Changing a nanobody against a mycobacterial DUF732 protein

The target was a DUF732 domain-containing protein from Mycobacterium. Its binding site was a largely helical surface that mixed hydrophobic side chains with polar and charged ones. The binder was a nanobody of 122 residues. None of these designs was made or assayed, and every structure and outcome was computed.

Target sequence: MRRVRHVHMRLGGAAVAAALYAVASAGTASAGYPGVPEWYSQAQEHLANTANFMQAAVNAIEANDINALRSACSAVHDEQTIGLQAHLPTPDPALTAALQSEINDFHTATHLCMSLGPNSTPEDLERADAFVHQAIEDLRLVNDILVADLS

Starting nanobody, numbered sequentially rather than by an antibody scheme: ELQLVESGGGLVQAGGSLTVSCAASGRNFRYAAMAWSRQAPGKERELVAGIYSNGSTNYADTVKGRFTISRDNAKNTLYLQMNSLKPEDTAMYYCAAAPVNLFTDLEGYSYWGQGTQVTVSG

The predicted pose of the binder on its target:
Amino acid sequence: MRRVRHVHMRLGGAAVAAALYAVASAGTASAGYPGVPEWYSQAQEHLANTANFMQAAVNAIEANDINALRSACSAVHDEQTIGLQAHLPTPDPALTAALQSEINDFHTATHLCMSLGPNSTPEDLERADAFVHQAIEDLRLVNDILVADLS
Amino acid sequence: ELQLVESGGGLVQAGGSLTVSCAASGRNFRYAAMAWSRQAPGKERELVAGIYSNGSTNYADTVKGRFTISRDNAKNTLYLQMNSLKPEDTAMYYCAAAPVNLFTDLEGYSYWGQGTQVTVSG
Repeated sequence: MRRVRHVHMRLGGAAVAAALYAVASAGTASAGYPGVPEWYSQAQEHLANTANFMQAAVNAIEANDINALRSACSAVHDEQTIGLQAHLPTPDPALTAALQSEINDFHTATHLCMSLGPNSTPEDLERADAFVHQAIEDLRLVNDILVADLS
Repeated sequence: ELQLVESGGGLVQAGGSLTVSCAASGRNFRYAAMAWSRQAPGKERELVAGIYSNGSTNYADTVKGRFTISRDNAKNTLYLQMNSLKPEDTAMYYCAAAPVNLFTDLEGYSYWGQGTQVTVSG
């Protein structure tokens, strides 16, 4: 059963469809956002590395390997708060705001993750997970803005 | 802009194998998250397999163990090797990409190809 599909259908199917319809109808008229393609070519590695290290964190959880988990979270922290942060601001103020929000959420999430250890409670894990989910929602907004800016 | 073109679809007998390909052109294939989705007649589009820039993969439960996603960054090409094909695998198969890698559902993929038809008979 795909719980995530049910949540997404409730949150925005019609709004996403309308946006995609408008973009498809005007796709040849869109010029993107000046300077963002060049910005993205320099910054995209940090976004990709964030995802790679997030997958490493998932793998560490599945392997019950706390040391691998902390290392993966430290790598996400550095890609976000040092790597990606160094490329702000972008030419697009809306993109800058969305990126800063997701960097801040990952900063919180990775510090919670890095403090996990043998003494951690289920509540500690739930708190870290909640901040990860918020950071992912912020990244969905970043992705939407980037699609428009790179078109 | 990133452009995606699928190929390699066709008719195959149940139990058979097929590889579909997706040629990417334009911007920065190497760092994009890539995926295959499919849409059977009368059904909603669904994710089949995804691959991150470092080669890590994920699969829908319905294809796990039978399908393999891979990417060749030097050729800017995404592949889906489909083995042990079943009539229910009949669908239009679409290549997808996203600028940000963290999404595991259709909502996160923003670049789409035109599709290639796979038909499994028997």

At the start, the binder's CDR1 placed R27 against target P37 and L150, and Y31 against target Q44, E45 and A48. CDR2 met target A51, N52 and Q55, while CDR3 reached target residues including Y40, M54, L139, R140 and N143. Every change was made in the binder, and each mutant was built on and compared with the incumbent, the best design up to that point.

The first mutant combined N101->G, F103->L and G108->F in CDR3. N101 had rested on target A51 and F103 on target I136, L139 and R140, while G108 had only grazed target R140 and N143. The mutant ranked better and became the incumbent. In a shifted pose, F108 lay against target L139, R140 and N143, L103 had no lasting contact, and G101 just brushed target A51. A phenyl ring thus covered much the same patch from a new position, perhaps at a better angle, although no single change could be credited.

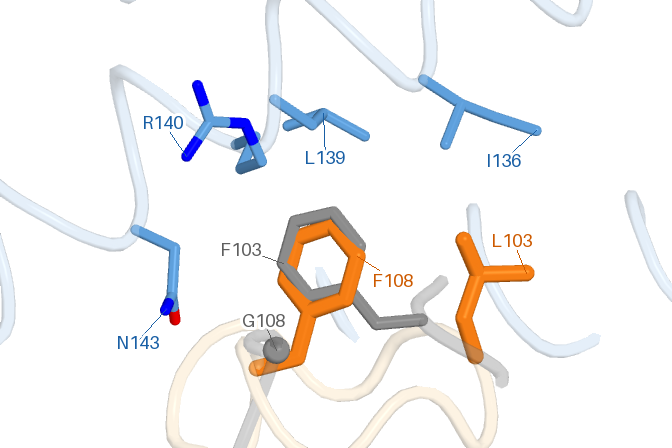
G108->F and F103->L near target I136, L139, R140 and N143, with old side chains gray, new ones orange and target residues blue. Dashes in these pictures mark polar contacts in a single prediction; the text goes by what most predictions agree on, which may be fewer bonds.

Next came G101->L, E107->G and F108->E. G101 had been at the edge of target A51, E107 had touched target R140 and made a backbone hydrogen bond with target N143, and F108 had covered target L139, R140 and N143. The predicted loss was large, and the incumbent stayed. No reliable pose emerged, so contacts could not explain the result. Crowding at 101 and removal of the glutamate or the ring were all possible causes.

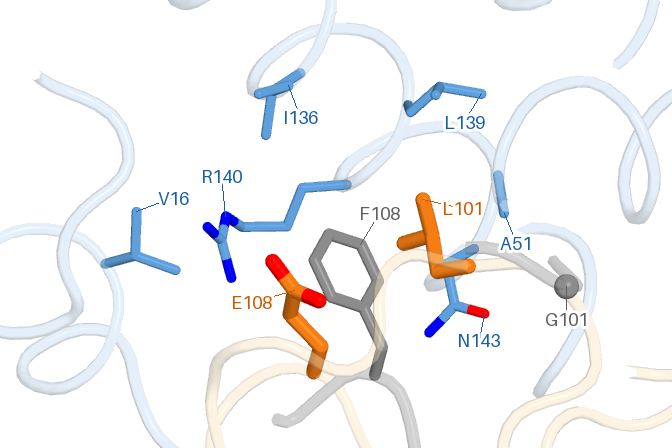
F108->E and G101->L with target A51, I136, L139, R140 and N143.

Another mutant joined Y31->R, P99->F and F108->W. Y31 had lain across target Q44, E45 and A48, P99 against target Y40, and F108 on target L139, R140 and N143. It was inferior by the score and was dropped. R31 moved to target Y40, S41 and Q44, F99 added target L146 and L150, and W108 reached target I136. However, binder S53 and N54 lost contacts with target N52, suggesting that the new side chains together had pulled CDR2 out of place.

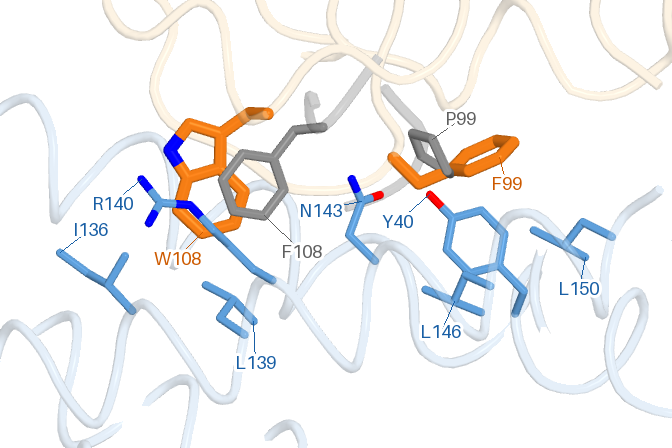
P99->F and F108->W with target Y40, I136, L139, R140, L146 and L150.

L102->T replaced a CDR3 leucine nestled among target A51, M54 and I136. The change was predicted to weaken binding and was not kept. Threonine only skimmed target A51, the pose moved, and binder S53 lost its hydrogen bond to target N52. A hydroxyl was probably a poor match for this hydrophobic patch, where it would give up water with little in return.

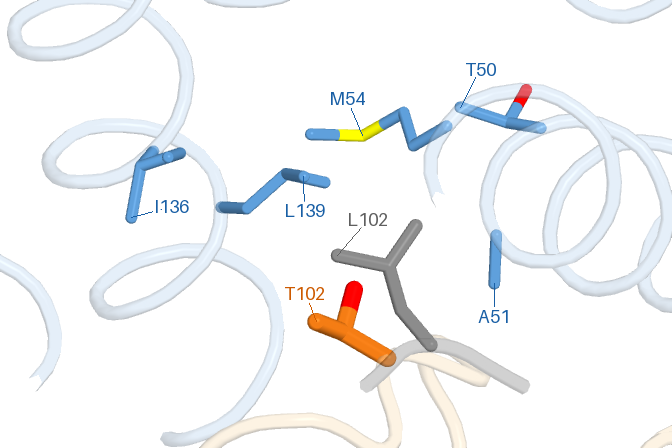
L102->T with target A51, M54, I136 and L139.

F108->Y added a hydroxyl to the ring that covered target L139, R140 and N143. The predicted effect was negative, so phenylalanine stayed. Tyrosine still leaned on target R140 and made a backbone hydrogen bond with target N143, but no longer packed against target L139. Its polar tip may have kept the ring from settling beside that leucine.

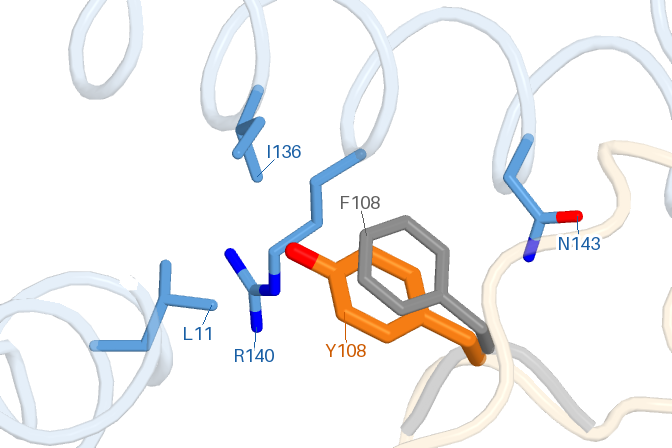
F108->Y with target I136, R140 and N143, the old binder laid onto the new pose.

In CDR1, N28->L replaced an asparagine that had scarcely reached target Q44. The mutant ranked about the same, and the incumbent was retained. Leucine met target P37, Y40 and L150 and made a backbone hydrogen bond with target Q44, while binder R27 left target Y40. The new packing may simply have substituted for the old.

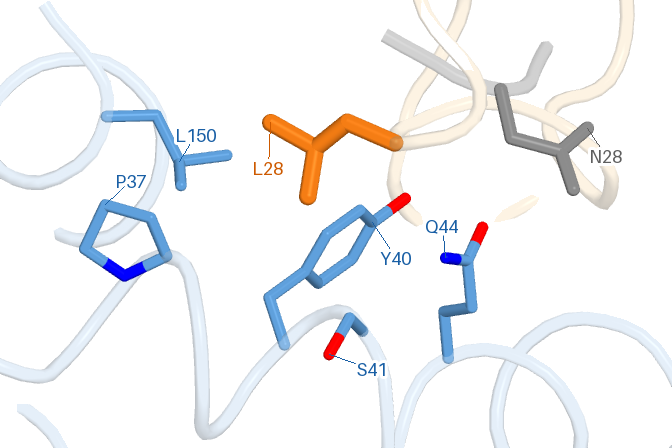
N28->L with target P37, Y40, Q44 and L150.

F108->D put a short acid in place of the ring on target L139, R140 and N143. This mutant ranked worse and was set aside. Aspartate formed a salt bridge with target R140 but gave up the packing on target L139 and N143. Charge pairs near water often yield little net benefit, and this one apparently could not replace a broad nonpolar contact.

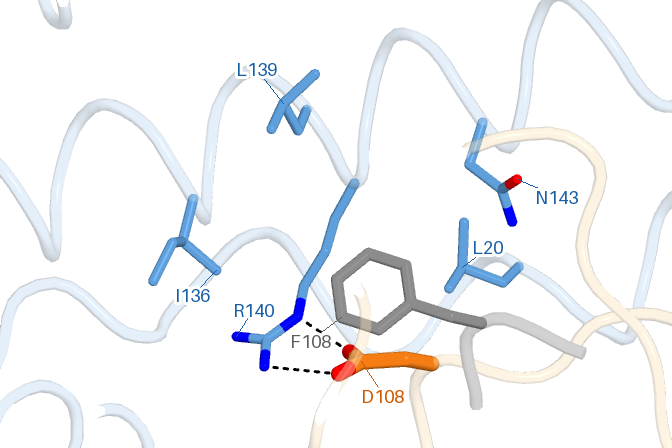
F108->D with target I136, L139, R140 and N143.

G101->W, E107->Q and Y111->L were then made together in CDR3. G101 and Y111 had made glancing contact with target A51 and L150, respectively, and E107 had engaged target R140 and N143. The mutant ranked far worse and was discarded. It could not be placed on the target with confidence, leaving no contacts to interpret. Like the mutant carrying G101->L, it both enlarged position 101 and removed the charge at 107, so either feature might have been responsible.

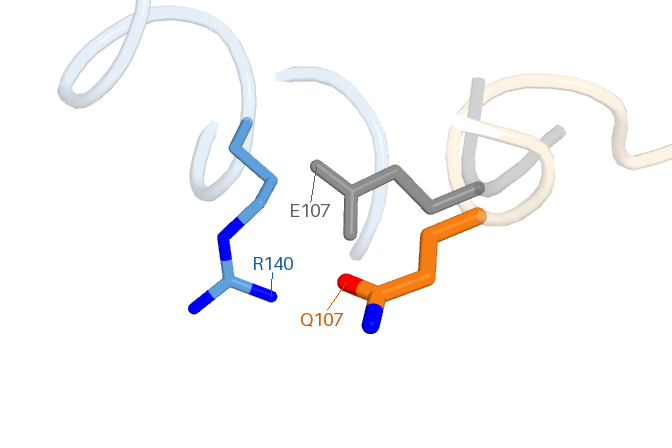
E107->Q beside target R140, the mutant laid onto the earlier design's pose.

Y111->R altered only the tyrosine that had grazed target L150. The result was a predicted loss, and tyrosine remained. Arginine lay against target V147, while binder S110 lost its contact there and binder R27 left target Y40. A positive charge was plausibly ill suited to this hydrophobic end of the helix.

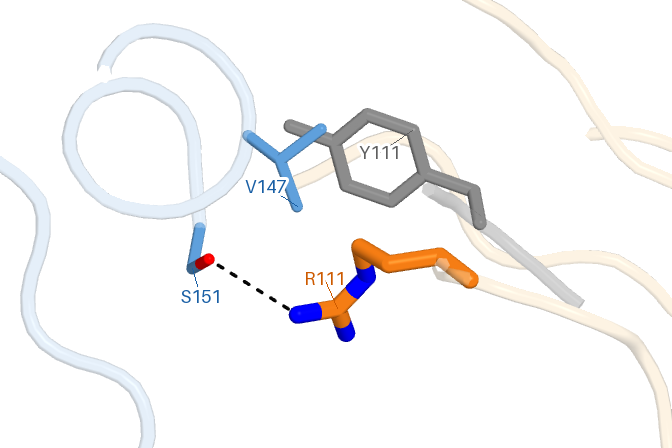
Y111->R with target V147 and S151, the old binder laid onto the new pose.

In CDR2, Y52->V shortened a side chain that had rested on target A51. It was predicted to strengthen binding, and the mutant became the incumbent. Valine touched both A51 and N52 of the target. Binder S53 and N54 gained backbone hydrogen bonds with target N52, and binder S56 reached target Q55. The compact side chain probably let the whole loop sit closer to the helix.

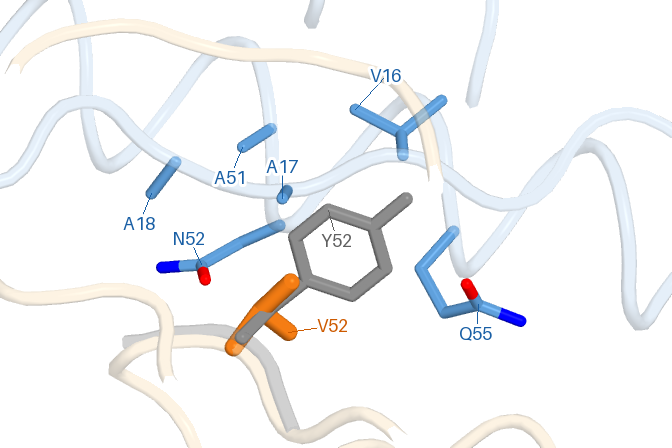
Y52->V with target A51, N52 and Q55, the old binder laid onto the new pose.

N28->F introduced a ring where the CDR1 asparagine had lightly touched target Q44. The mutant was inferior by the score and was not carried forward. Phenylalanine settled against target Y40 and L150, and the pose shifted. These contacts did not explain the loss, though accommodating the rigid ring may have worsened the fit elsewhere.

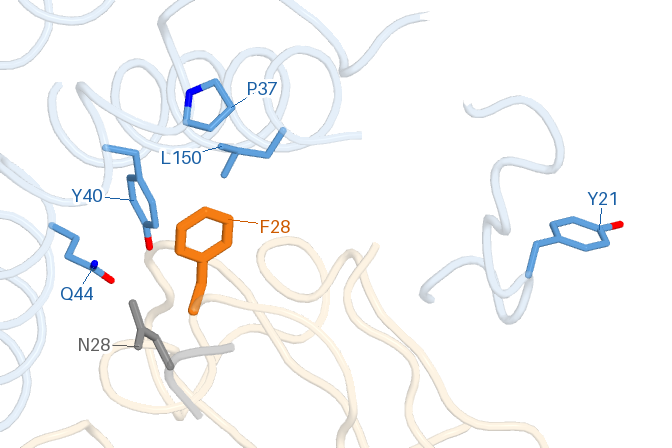
N28->F with target P37, Y40, Q44 and L150.

The next mutant carried V52->A, N54->T and L102->V. V52 had touched target A51 and N52, N54 had packed and hydrogen bonded against target N52, and L102 had rested on target M54. The predicted effect was strongly negative, and the incumbent stood. The nanobody adopted a different pose, with T54 on target E45 and with A52 and V102 hardly reaching the target. Altering CDR2 and CDR3 at once may have loosened the anchors that set its orientation, but the separate effects were unresolved.

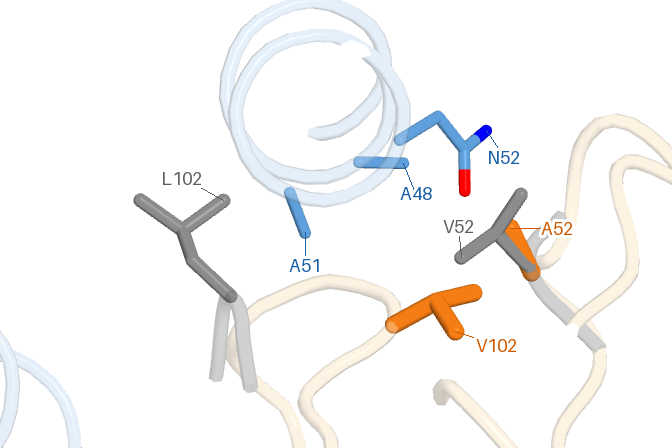
L102->V and V52->A with target A48, A51 and N52, the old binder laid onto the new pose.

V52->N put an amide where valine had met target A51 and N52. It ranked worse, so valine was kept. The new asparagine hydrogen bonded to target N52, but binder S53 and N54 lost their backbone hydrogen bonds with that residue, and binder S56 left target Q55. The direct bond seemed to come at the expense of the loop's overall fit.

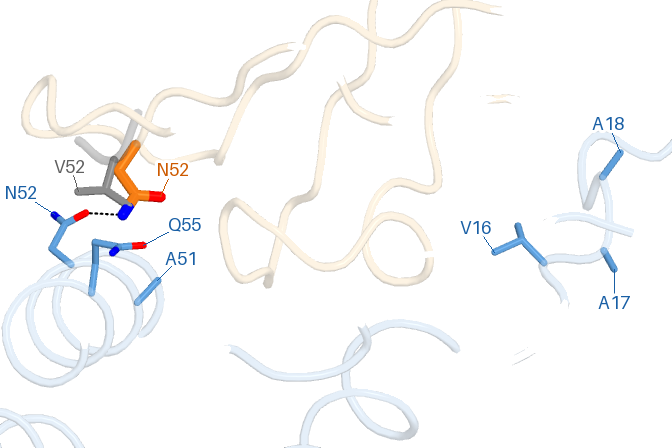
Binder V52->N with target A51, N52 and Q55.

D105->G removed a CDR3 side chain that had no persistent target contact in the incumbent. The change was predicted to weaken binding and was dropped. Glycine made no lasting contact either, but the pose moved and binder V52 lost target A51. Direct contacts at 105 offered no explanation. Glycine may have made the loop too flexible, or the acid may have been attracting target R140, its partner in the starting design.

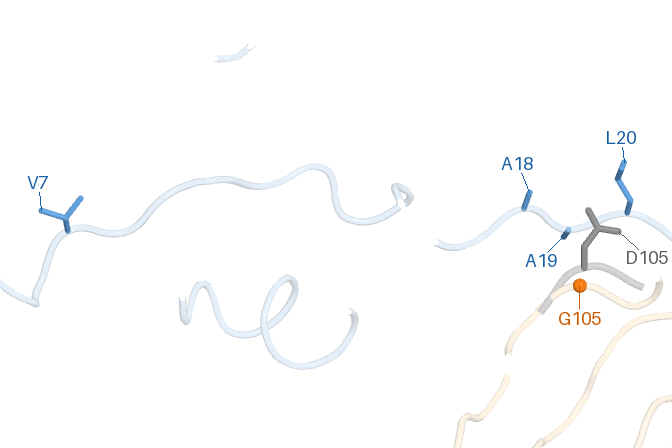
D105->G with target V7, A18, A19 and L20.

P99->V replaced a CDR3 proline that had made a backbone hydrogen bond with target Y40 and lain against target N143 and V147. The mutant was superior by the score and became the incumbent. Valine packed against target Y40 without those earlier interactions. Binder V52 now reached target Q55, while binder F108 lost a backbone hydrogen bond with target N143. The contacts alone did not account for the gain; releasing proline's backbone constraint may have let the loops seat more comfortably.

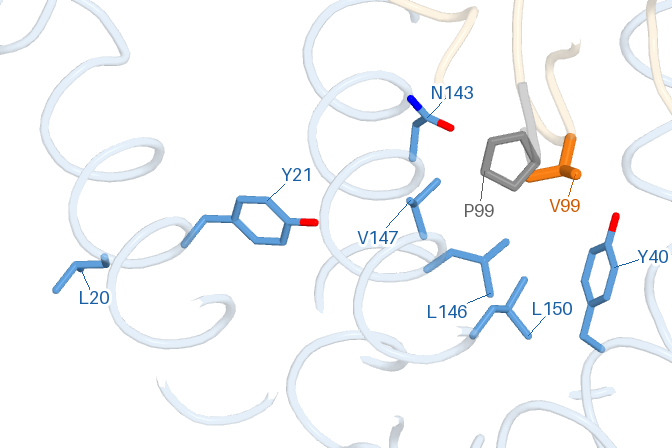
P99->V with target Y40, N143, L146 and V147.

L102->V, this time alone, shortened the leucine lying on target M54 and I136. The predicted effect was about neutral, and leucine was retained. Valine kept both partners, and binder V100 gained target V142. Since the similarly sized threonine had ranked worse on an earlier incumbent, nonpolar character probably mattered more here than length.

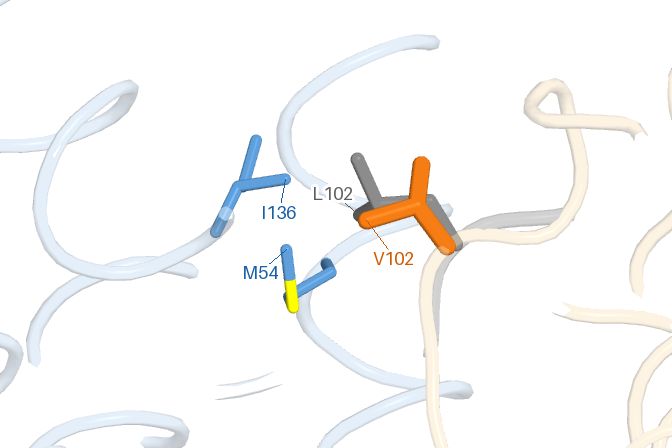
L102->V with target M54 and I136.

In CDR1, R27->Y replaced an arginine that by now only brushed target P37. It brought a predicted loss, and arginine stayed. Tyrosine rested on target L150, a contact that did not explain the result. A flexible, well hydrated side chain may have suited this edge of the interface better than a ring.

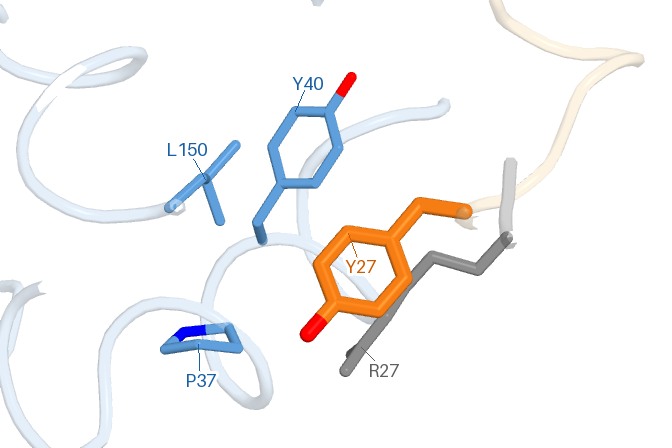
R27->Y with target P37, Y40 and L150.

The best design overall therefore carried Y52->V, P99->V, N101->G, F103->L and G108->F. It ranked far better than the starting nanobody, and its interface was predicted with confidence.

Final sequence: ELQLVESGGGLVQAGGSLTVSCAASGRNFRYAAMAWSRQAPGKERELVAGIVSNGSTNYADTVKGRFTISRDNAKNTLYLQMNSLKPEDTAMYYCAAAVVGLLTDLEFYSYWGQGTQVTVSG

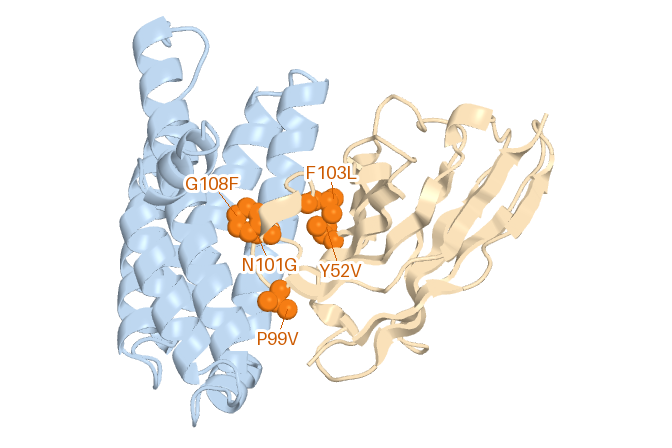
The whole final complex, with the target pale blue, the binder pale orange and the side chains that differ from the start as orange spheres.

Taken together, the predictions favored a nonpolar CDR3 surface with polar partners around it. Binder F108 covered target I136, L139, R140 and N143, and ranked above tyrosine or aspartate at that position. Leucine or valine at binder 102 suited target M54 and I136, binder V99 met target Y40, and binder V100 lay on target L47, L139 and N143. Beside them, binder D105 and E107 formed salt bridges with target R140, and binder S110 and Y111 covered target V147. In CDR2, a compact valine at 52 was favored, apparently because it let binder S53 and N54 hydrogen bond closely with target N52. In CDR1, N28 and Y31 held the region around target Q44.

The predictions argued against polar replacements at binder 52, 102 and 108, glycine at 105, arginine at 111, and aromatic rings at 27 or 28. Mutants that combined bulk at 101 with loss of the acid at 107 fared especially poorly, though those changes were never separated. Above all, the predictions favored side chains that let CDR2 and CDR3 sit on the helices together, and an added contact did not by itself make a design rank better.